User: The surface this minibinder covers is a helical face of phosphoribosyl-ATP pyrophosphohydrolase from Campylobacter ureolyticus.

Target sequence: MELDIIKKVYEWNEQRGLLQKGYKKDLEASFISEELSEFLRSDNVVDDIDALIDSVIFQLGALSKILKSELAVKICFEAVLNANEQKGNKTDKSGKVIKDKSNFIEPQEVIKKVLQDKKG

Starting binder sequence: SRERREHARDLPIVLEFIARANRFIFELARYLAAGGDGDDDEGRMLRDMLADLKAFHRRHADAIDAFIRRNRAR

Folding the sequences together gives this model.
């Protein structure tokens, strides 16, 4: 099954005009924390799954509202995933050596560039 | 105002709660994707992390719930 959840969530928010309403951190935090609270209070796995998925959807919605570009969401997400992959693999196996440090890019640098390109 | 003071008090707690929950979910997903079944040191660490997350949530549940309610009234 091929599911592009970043695209699906971005389009859902776009179709409902939510991207134009903009990003309000405290409002997004309330959406996310409500679903995470439901996850912790749940007493069955079906509701666990539903709450976890809803929390992911709200977080992707928040990213969509910040970045207002489906491509920008994917680029930032990939930068964070790539950084996590390099840290986990190279630290656990070698202890101190990443053989090619020139290929490691801090995800914050990618995110800053994405935000700069969006403004102008 | 009283509502602004309550919001300023509660927001850091809510953000910490989200950060703790996301870290647990991420680490659990990585563990399961690597084939973990819970019967090793990392599985025990994840159970401890979940217990800490539940304790944090219980300790701050009133603040988190109040924050959610205030934002729902908008």
């Amino acid at each position: 099954m091929e599911l592009d959840i970043i695209k699906k969530v971005y389009e859902w928010n776009e179709q409902r005009g939510l991207l134009q309403k903009g990003y309000k951190k405290d409002l997004e935090a309330s959406f996310i924390s409500e679903e995470l609270s439901e996850f912790l209070r749940s007493d069955n796995v079906v509701d666990d799954i539903d709450a976890l998925i809803d929390s992911v959807i709200f977080q992707l919605g928040a990213l969509s509202k910040i970045l207002k570009s489906e491509l920008a969401v994917k680029i930032c997400f990939e930068a964070v995933l790539n950084a996590n992959e390099q840290k986990g693999n190279k630290t656990d196996k070698s202890g101190k050596v990443i053989k090619d440090k020139s290929n490691f890019i801090e995800p914050q640098e990618v995110i800053k560039k994405v935000l700069q390109d969006k403004k102008g | 105002s009283r509502e602004r003071r309550e919001h300023a008090r509660d927001l850091p707690i809510v953000l910490e709660f989200i950060a703790r929950a996301n870290r647990f979910i991420f680490e659990l997903a990585r563990y399961l994707a690597a084939g973990g079944d819970g019967d090793d040191d990392e599985g025990r660490m994840l159970r401890d992390m979940l217990a800490d997350l539940k304790a944090f949530h219980r300790r701050h549940a009133d603040a988190i719930d109040a924050f959610i309610r205030r934002n729902r009234a908008r």

What does that surface offer?

Expert: It has a hydrophobic strip, including Ala29, Ile32, Leu36 and Leu40, bordered by serines and the charged Asp26, Glu34 and Arg41. The binder's first helix lays mostly nonpolar side chains along the strip, while its second covers much of the polar border. All structures here are computed, and every change in binding reflects how a structure predictor rates the interface, with nothing measured.

User: What happens on changing the binder's isoleucine 68 to lysine?

Expert: Computed binding goes down sharply. Ile68, on the second helix, rests against the target's Glu34. Lysine could in principle pair with that acid, but the mutant cannot be placed reliably on the target, so no new contacts explain the loss.

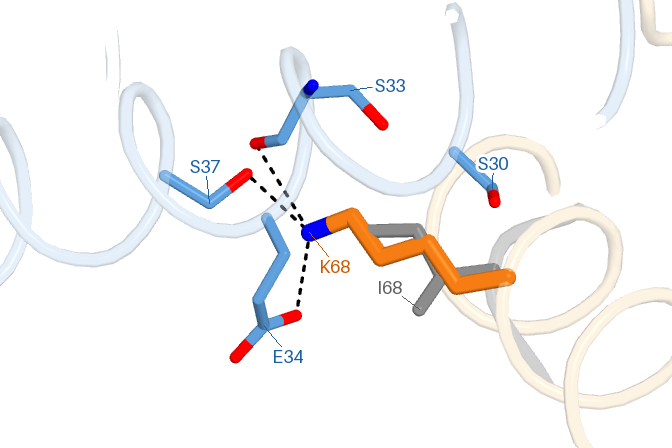
Isoleucine 68 to lysine, with the old side chain in gray, the new one in orange, and target Ser30, Ser33, Glu34 and Ser37 in blue. Here and below, any dashes link polar atoms that lie close in one sampled model; only those that persist from model to model count as bonds in the text.

User: And phenylalanine 67 to leucine?

Expert: This mutant comes out behind in the prediction. From the second helix, Phe67 spans the target's Asp26, Ala29 and Ser30, whereas leucine reaches only Ser30. The binder's Asn71 gains hydrogen bonds to target Ser30 and the Asp26 backbone, plus contact with Leu27, apparently without making up for the ring.

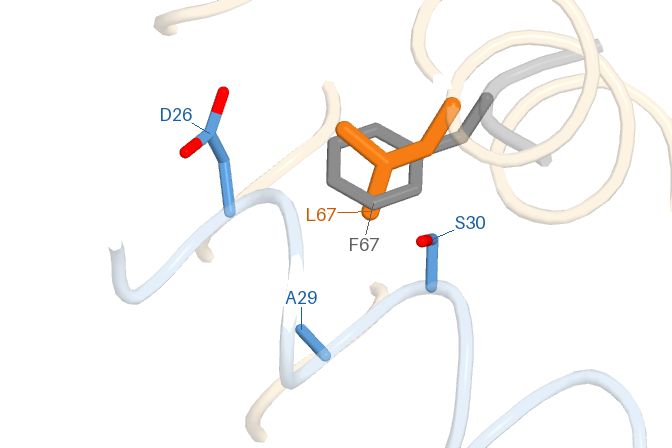
Phenylalanine 67 to leucine, beside target Asp26, Ala29 and Ser30.

User: What about alanine 61 to histidine?

Expert: The modelled interface deteriorates badly. Ala61, on the second helix, only grazes the target's Arg41. There may be too little room for a ring, though the mutant's placement is too uncertain to show a clash.

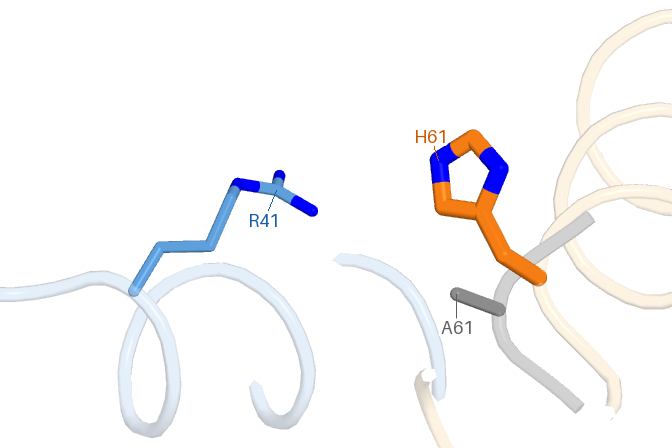
Alanine 61 to histidine, near target Arg41.

User: How does isoleucine 68 to serine fare?

Expert: It is a poorer predicted binder, so the starting sequence remains the working design. Serine only brushes the target's Ser30, Ser33 and Glu34, giving up isoleucine's close fit against Glu34. Together with the lysine result, this suggests that nonpolar bulk suits the position, probably by covering the glutamate's carbon stem.

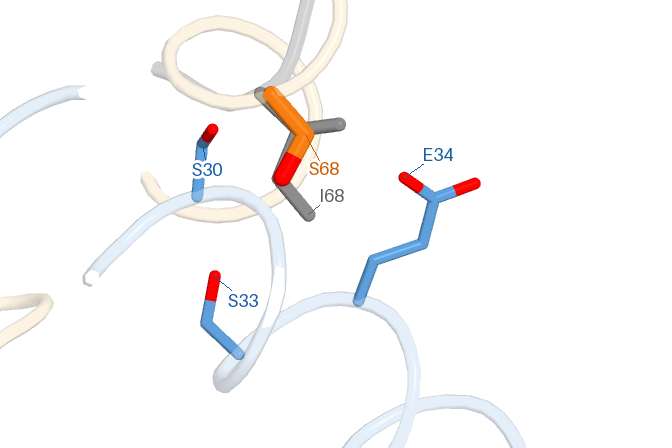
Isoleucine 68 to serine, with target Ser30, Ser33 and Glu34.

User: What does phenylalanine 17 to leucine do?

Expert: Computed binding goes up, and this becomes the working design. Phe17, on the first helix, touches the target's Ser33, Leu36 and Leu40. Leucine keeps only Ser33, which the binder's Ile18 stops contacting. Those losses don't explain the gain; perhaps a smaller side chain lets the helices settle more comfortably.

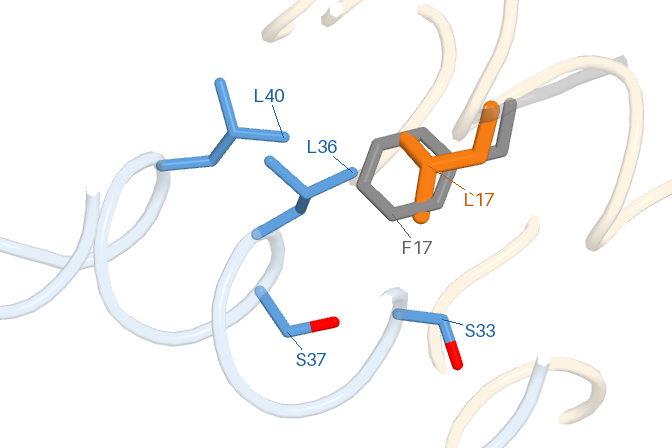
Phenylalanine 17 to leucine, facing target Ser33, Leu36, Ser37 and Leu40.

User: Suppose histidine 57 to phenylalanine comes with phenylalanine 67 to leucine?

Expert: The pair comes out behind the working design in the prediction. On the second helix, Phe57 still lies against the target's Ser37, Leu40 and Arg41, but cannot make histidine's hydrogen bond to Ser37. Leu67 again keeps only target Ser30, with the same gains at the binder's Asn71. Either substitution could contribute to the decline.

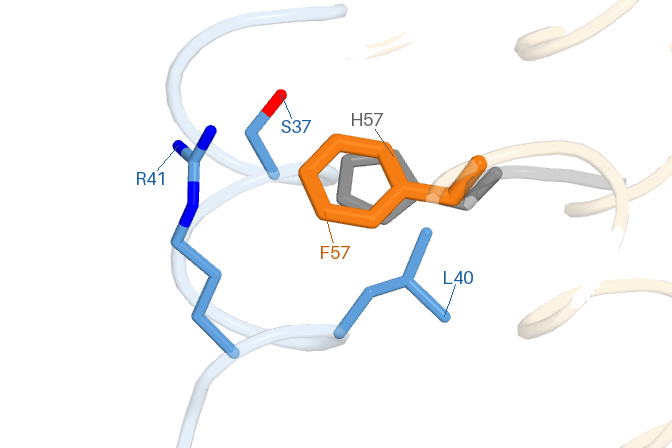
Histidine 57 to phenylalanine, with target Ser37, Leu40 and Arg41.

User: And arginine 30 to leucine?

Expert: Computed binding stays about level, and the substitution is not kept. The binder's Arg30, on the first helix, skims the target's Asn84 and Gly88, while leucine makes no lasting contact. Little seems to depend on this edge position.

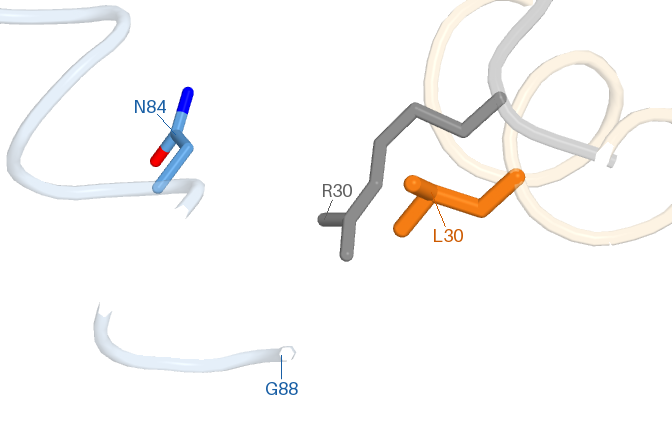
Arginine 30 to leucine, with target Asn84 and Gly88.

User: What comes of leucine 50 to lysine?

Expert: The modelled interface deteriorates. Leu50, on the second helix, sits against the target's Phe39, but lysine finds no steady partner, and the binder's Phe26 also loses target Asn84. A charged side chain is probably a poor replacement for hydrocarbon beside that aromatic ring.

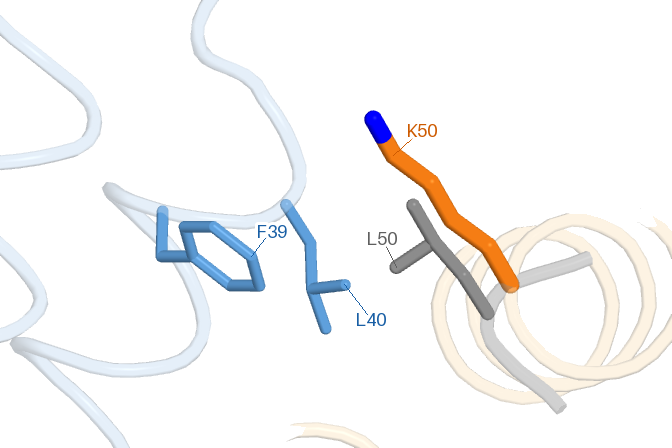
Leucine 50 to lysine, near target Phe39 and Leu40.

User: How about asparagine 71 to glycine?

Expert: The prediction is essentially unchanged, and the working design stays. Asn71, late in the second helix, leans on the target's Ser30, while glycine has only glancing contact with Leu27 and Ser30. The asparagine side chain appears to add little.

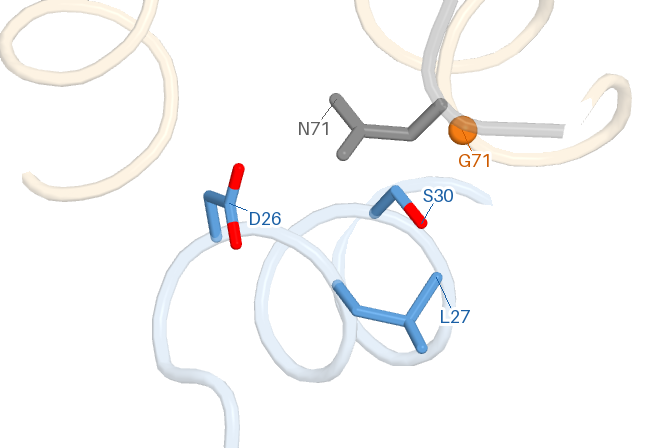
Asparagine 71 to glycine, beside target Asp26, Leu27 and Ser30.

User: What if isoleucine 18 to valine is combined with phenylalanine 67 to valine?

Expert: That gives a much poorer predicted binder, with no dependable arrangement on the target. In the working design, Ile18 on the first helix fits among the target's Ala29, Ile32 and Leu36, and Phe67 covers Asp26, Ala29 and Ser30. Shortening both plausibly leaves a gap around Ala29, but their effects cannot be separated.

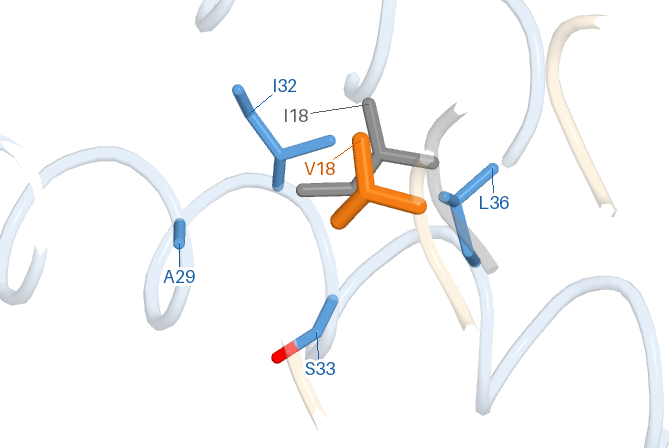
Isoleucine 18 to valine, with target Ala29, Ile32, Ser33 and Leu36.

User: And leucine 17 to tyrosine with phenylalanine 67 to valine?

Expert: This mutant falls far behind in the prediction, and its position on the target is unresolved. Tyrosine puts a large ring where Leu17 meets the target's Ser33, while valine removes the ring over Asp26, Ala29 and Ser30. Crowding at one site and lost coverage at the other are both possible.

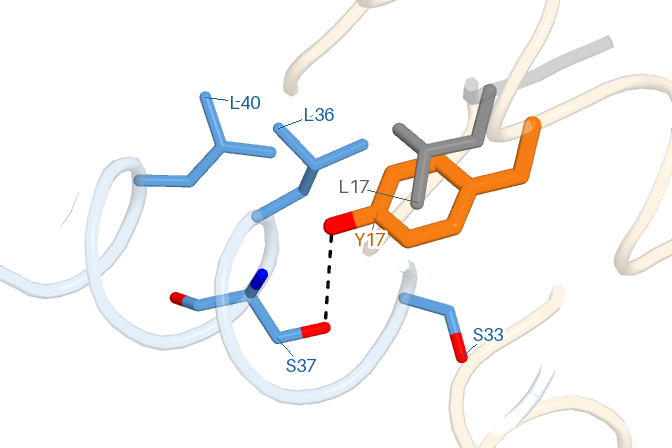
Leucine 17 to tyrosine, with target Ser33, Leu36, Ser37 and Leu40.

User: What is the effect of lysine 54 to tyrosine?

Expert: Computed binding goes down. Lys54, on the second helix, hardly reaches the target's Leu40, and tyrosine does settle against it. However, binder Phe24 loses touch with target Phe39, and binder Ile25 with target Leu52. The ring may gain its local contact by shifting the first helix.

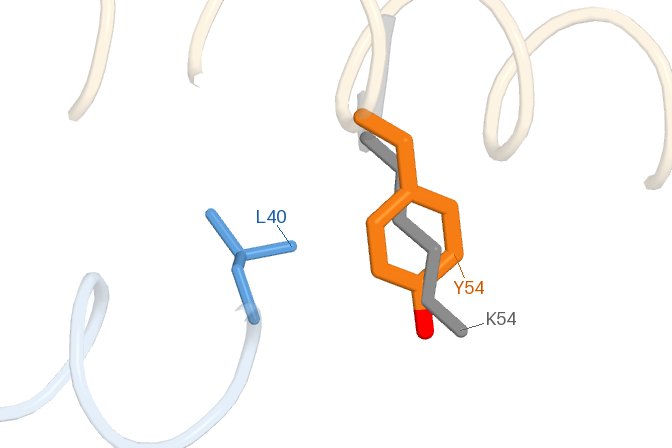
Lysine 54 to tyrosine, next to target Leu40.

User: How does phenylalanine 67 to isoleucine turn out?

Expert: The modelled interface deteriorates severely, leaving no trustworthy picture of the contacts. Isoleucine is hydrophobic too, but it branches near the backbone and probably cannot spread over the target's Asp26, Ala29 and Ser30 as a flat ring does.

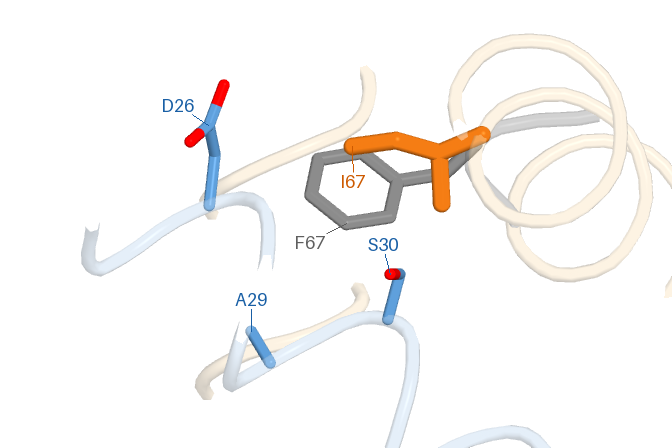
Phenylalanine 67 to isoleucine, with target Asp26, Ala29 and Ser30.

User: What about asparagine 71 to leucine?

Expert: It comes out ahead in the prediction and joins Leu17 in the working design. Where asparagine rests only on the target's Ser30, leucine also reaches Asp26 and Leu27. Since glycine makes little difference here, the gain likely comes from added nonpolar contact rather than from removing the amide.

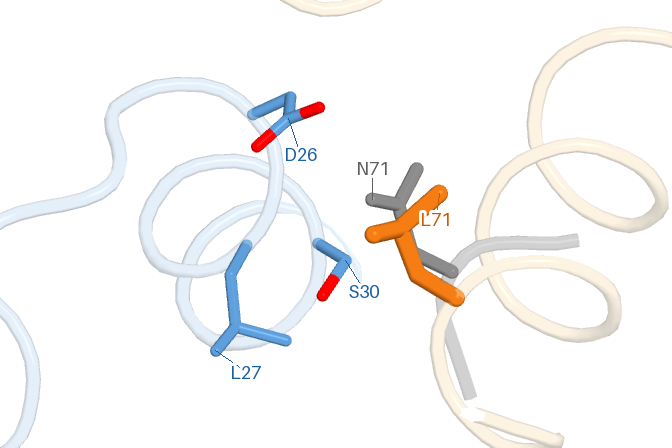
Asparagine 71 to leucine, beside target Asp26, Leu27 and Ser30.

User: And phenylalanine 24 to tryptophan together with glutamate 27 to leucine?

Expert: The modelled interface improves, and both first-helix substitutions are carried forward. Phe24 only grazes the target's Phe39, whereas the larger tryptophan lies against it. Binder position 27 has no persistent target contact with either side chain. The aromatic contact is a plausible cause, but leucine might help by favoring the helix, and neither substitution is tested alone.

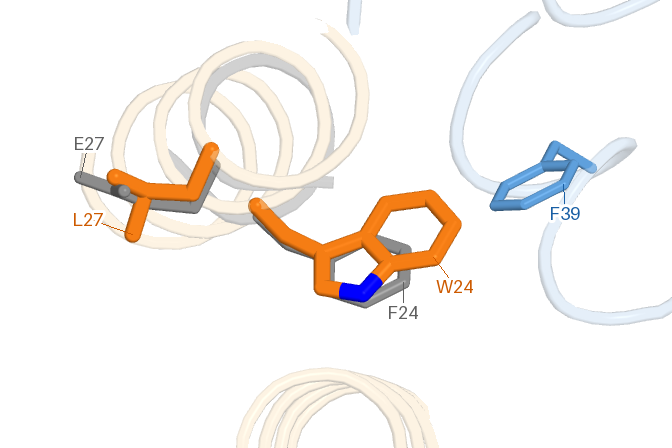
Phenylalanine 24 to tryptophan and glutamate 27 to leucine, with target Phe39.

User: What does phenylalanine 67 to leucine do in this working design?

Expert: Computed binding drops steeply. Phe67 now covers the target's Asp26 and Ser30, and leucine retains only Ser30. The binder's Leu17 also loses target Ser33. The penalty may be larger than before because Leu71 cannot make the compensating hydrogen bonds that an asparagine side chain can.

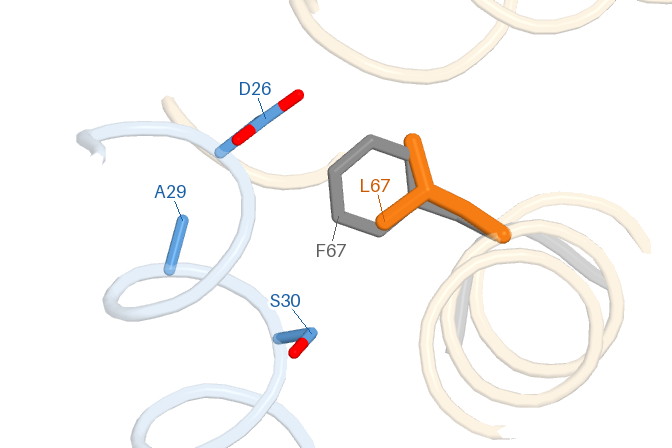
Phenylalanine 67 to leucine, near target Asp26, Ala29 and Ser30.

User: What happens with aspartate 65 to phenylalanine plus arginine 72 to tyrosine?

Expert: The mutant is a far poorer predicted binder. The second helix loses its salt bridges, from Asp65 to target Arg41 and from Arg72 to target Glu34. Instead, Phe65 lies against the target's Ser37 and Arg41, and Tyr72 against Phe31. Binder Phe67 regains target Ala29, while binder Leu11 loses target Asp26. The new contacts apparently cannot replace the charge pairing, though each substitution's share is unknown.

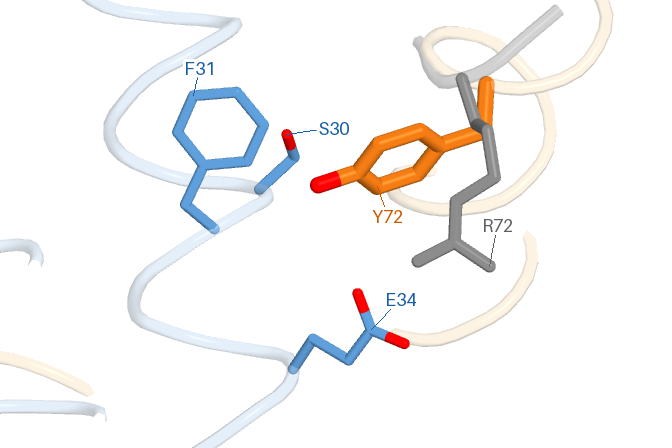
Arginine 72 to tyrosine, with target Ser30, Phe31 and Glu34.

User: Which design is best overall?

Expert: It is the one carrying phenylalanine 17 to leucine, phenylalanine 24 to tryptophan, glutamate 27 to leucine and asparagine 71 to leucine. It comes out far ahead of the start in the prediction, with a confidently modelled interface.

Final sequence: SRERREHARDLPIVLELIARANRWIFLLARYLAAGGDGDDDEGRMLRDMLADLKAFHRRHADAIDAFIRRLRAR

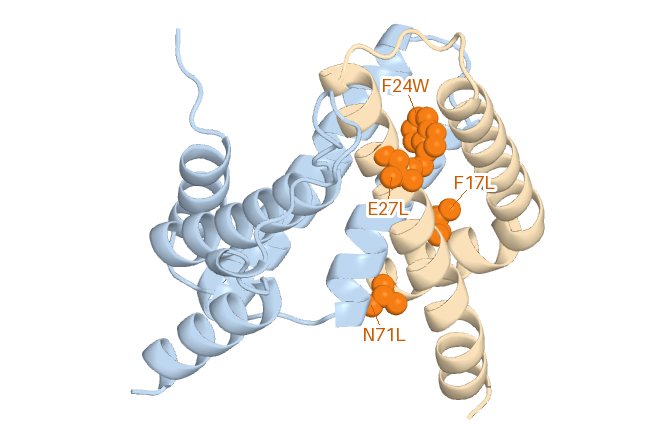
The whole final complex, with the target in pale blue, the binder in pale orange and the side chains that differ from the start as orange spheres.

User: So what does this target want from a binder?

Expert: The predictions favor nonpolar side chains sized to their sites. The binder's Val14, Ile18, Ala21 and Leu53 cover the hydrophobic strip, though none is varied alone, and leucine is preferred to phenylalanine at position 17. Around the target's Asp26 and Ser30, they favor the ring of Phe67 alongside Leu71, with Ile68 against target Glu34. The target's Phe39 is met by Leu50 and Trp24, the latter supported only in combination with the binder's Leu27.

Along the border, they favor keeping polar partners: His57 for target Ser37, Asp65 for Arg41 and Arg72 for Glu34, although that evidence comes from paired substitutions. They argue against trading those salt bridges for rings, an aliphatic residue at 67, lysine at 50, lysine or serine at 68, histidine at 61 and tyrosine at 54. Added bulk seems to help where it reaches uncovered surface without disturbing the contacts already in place.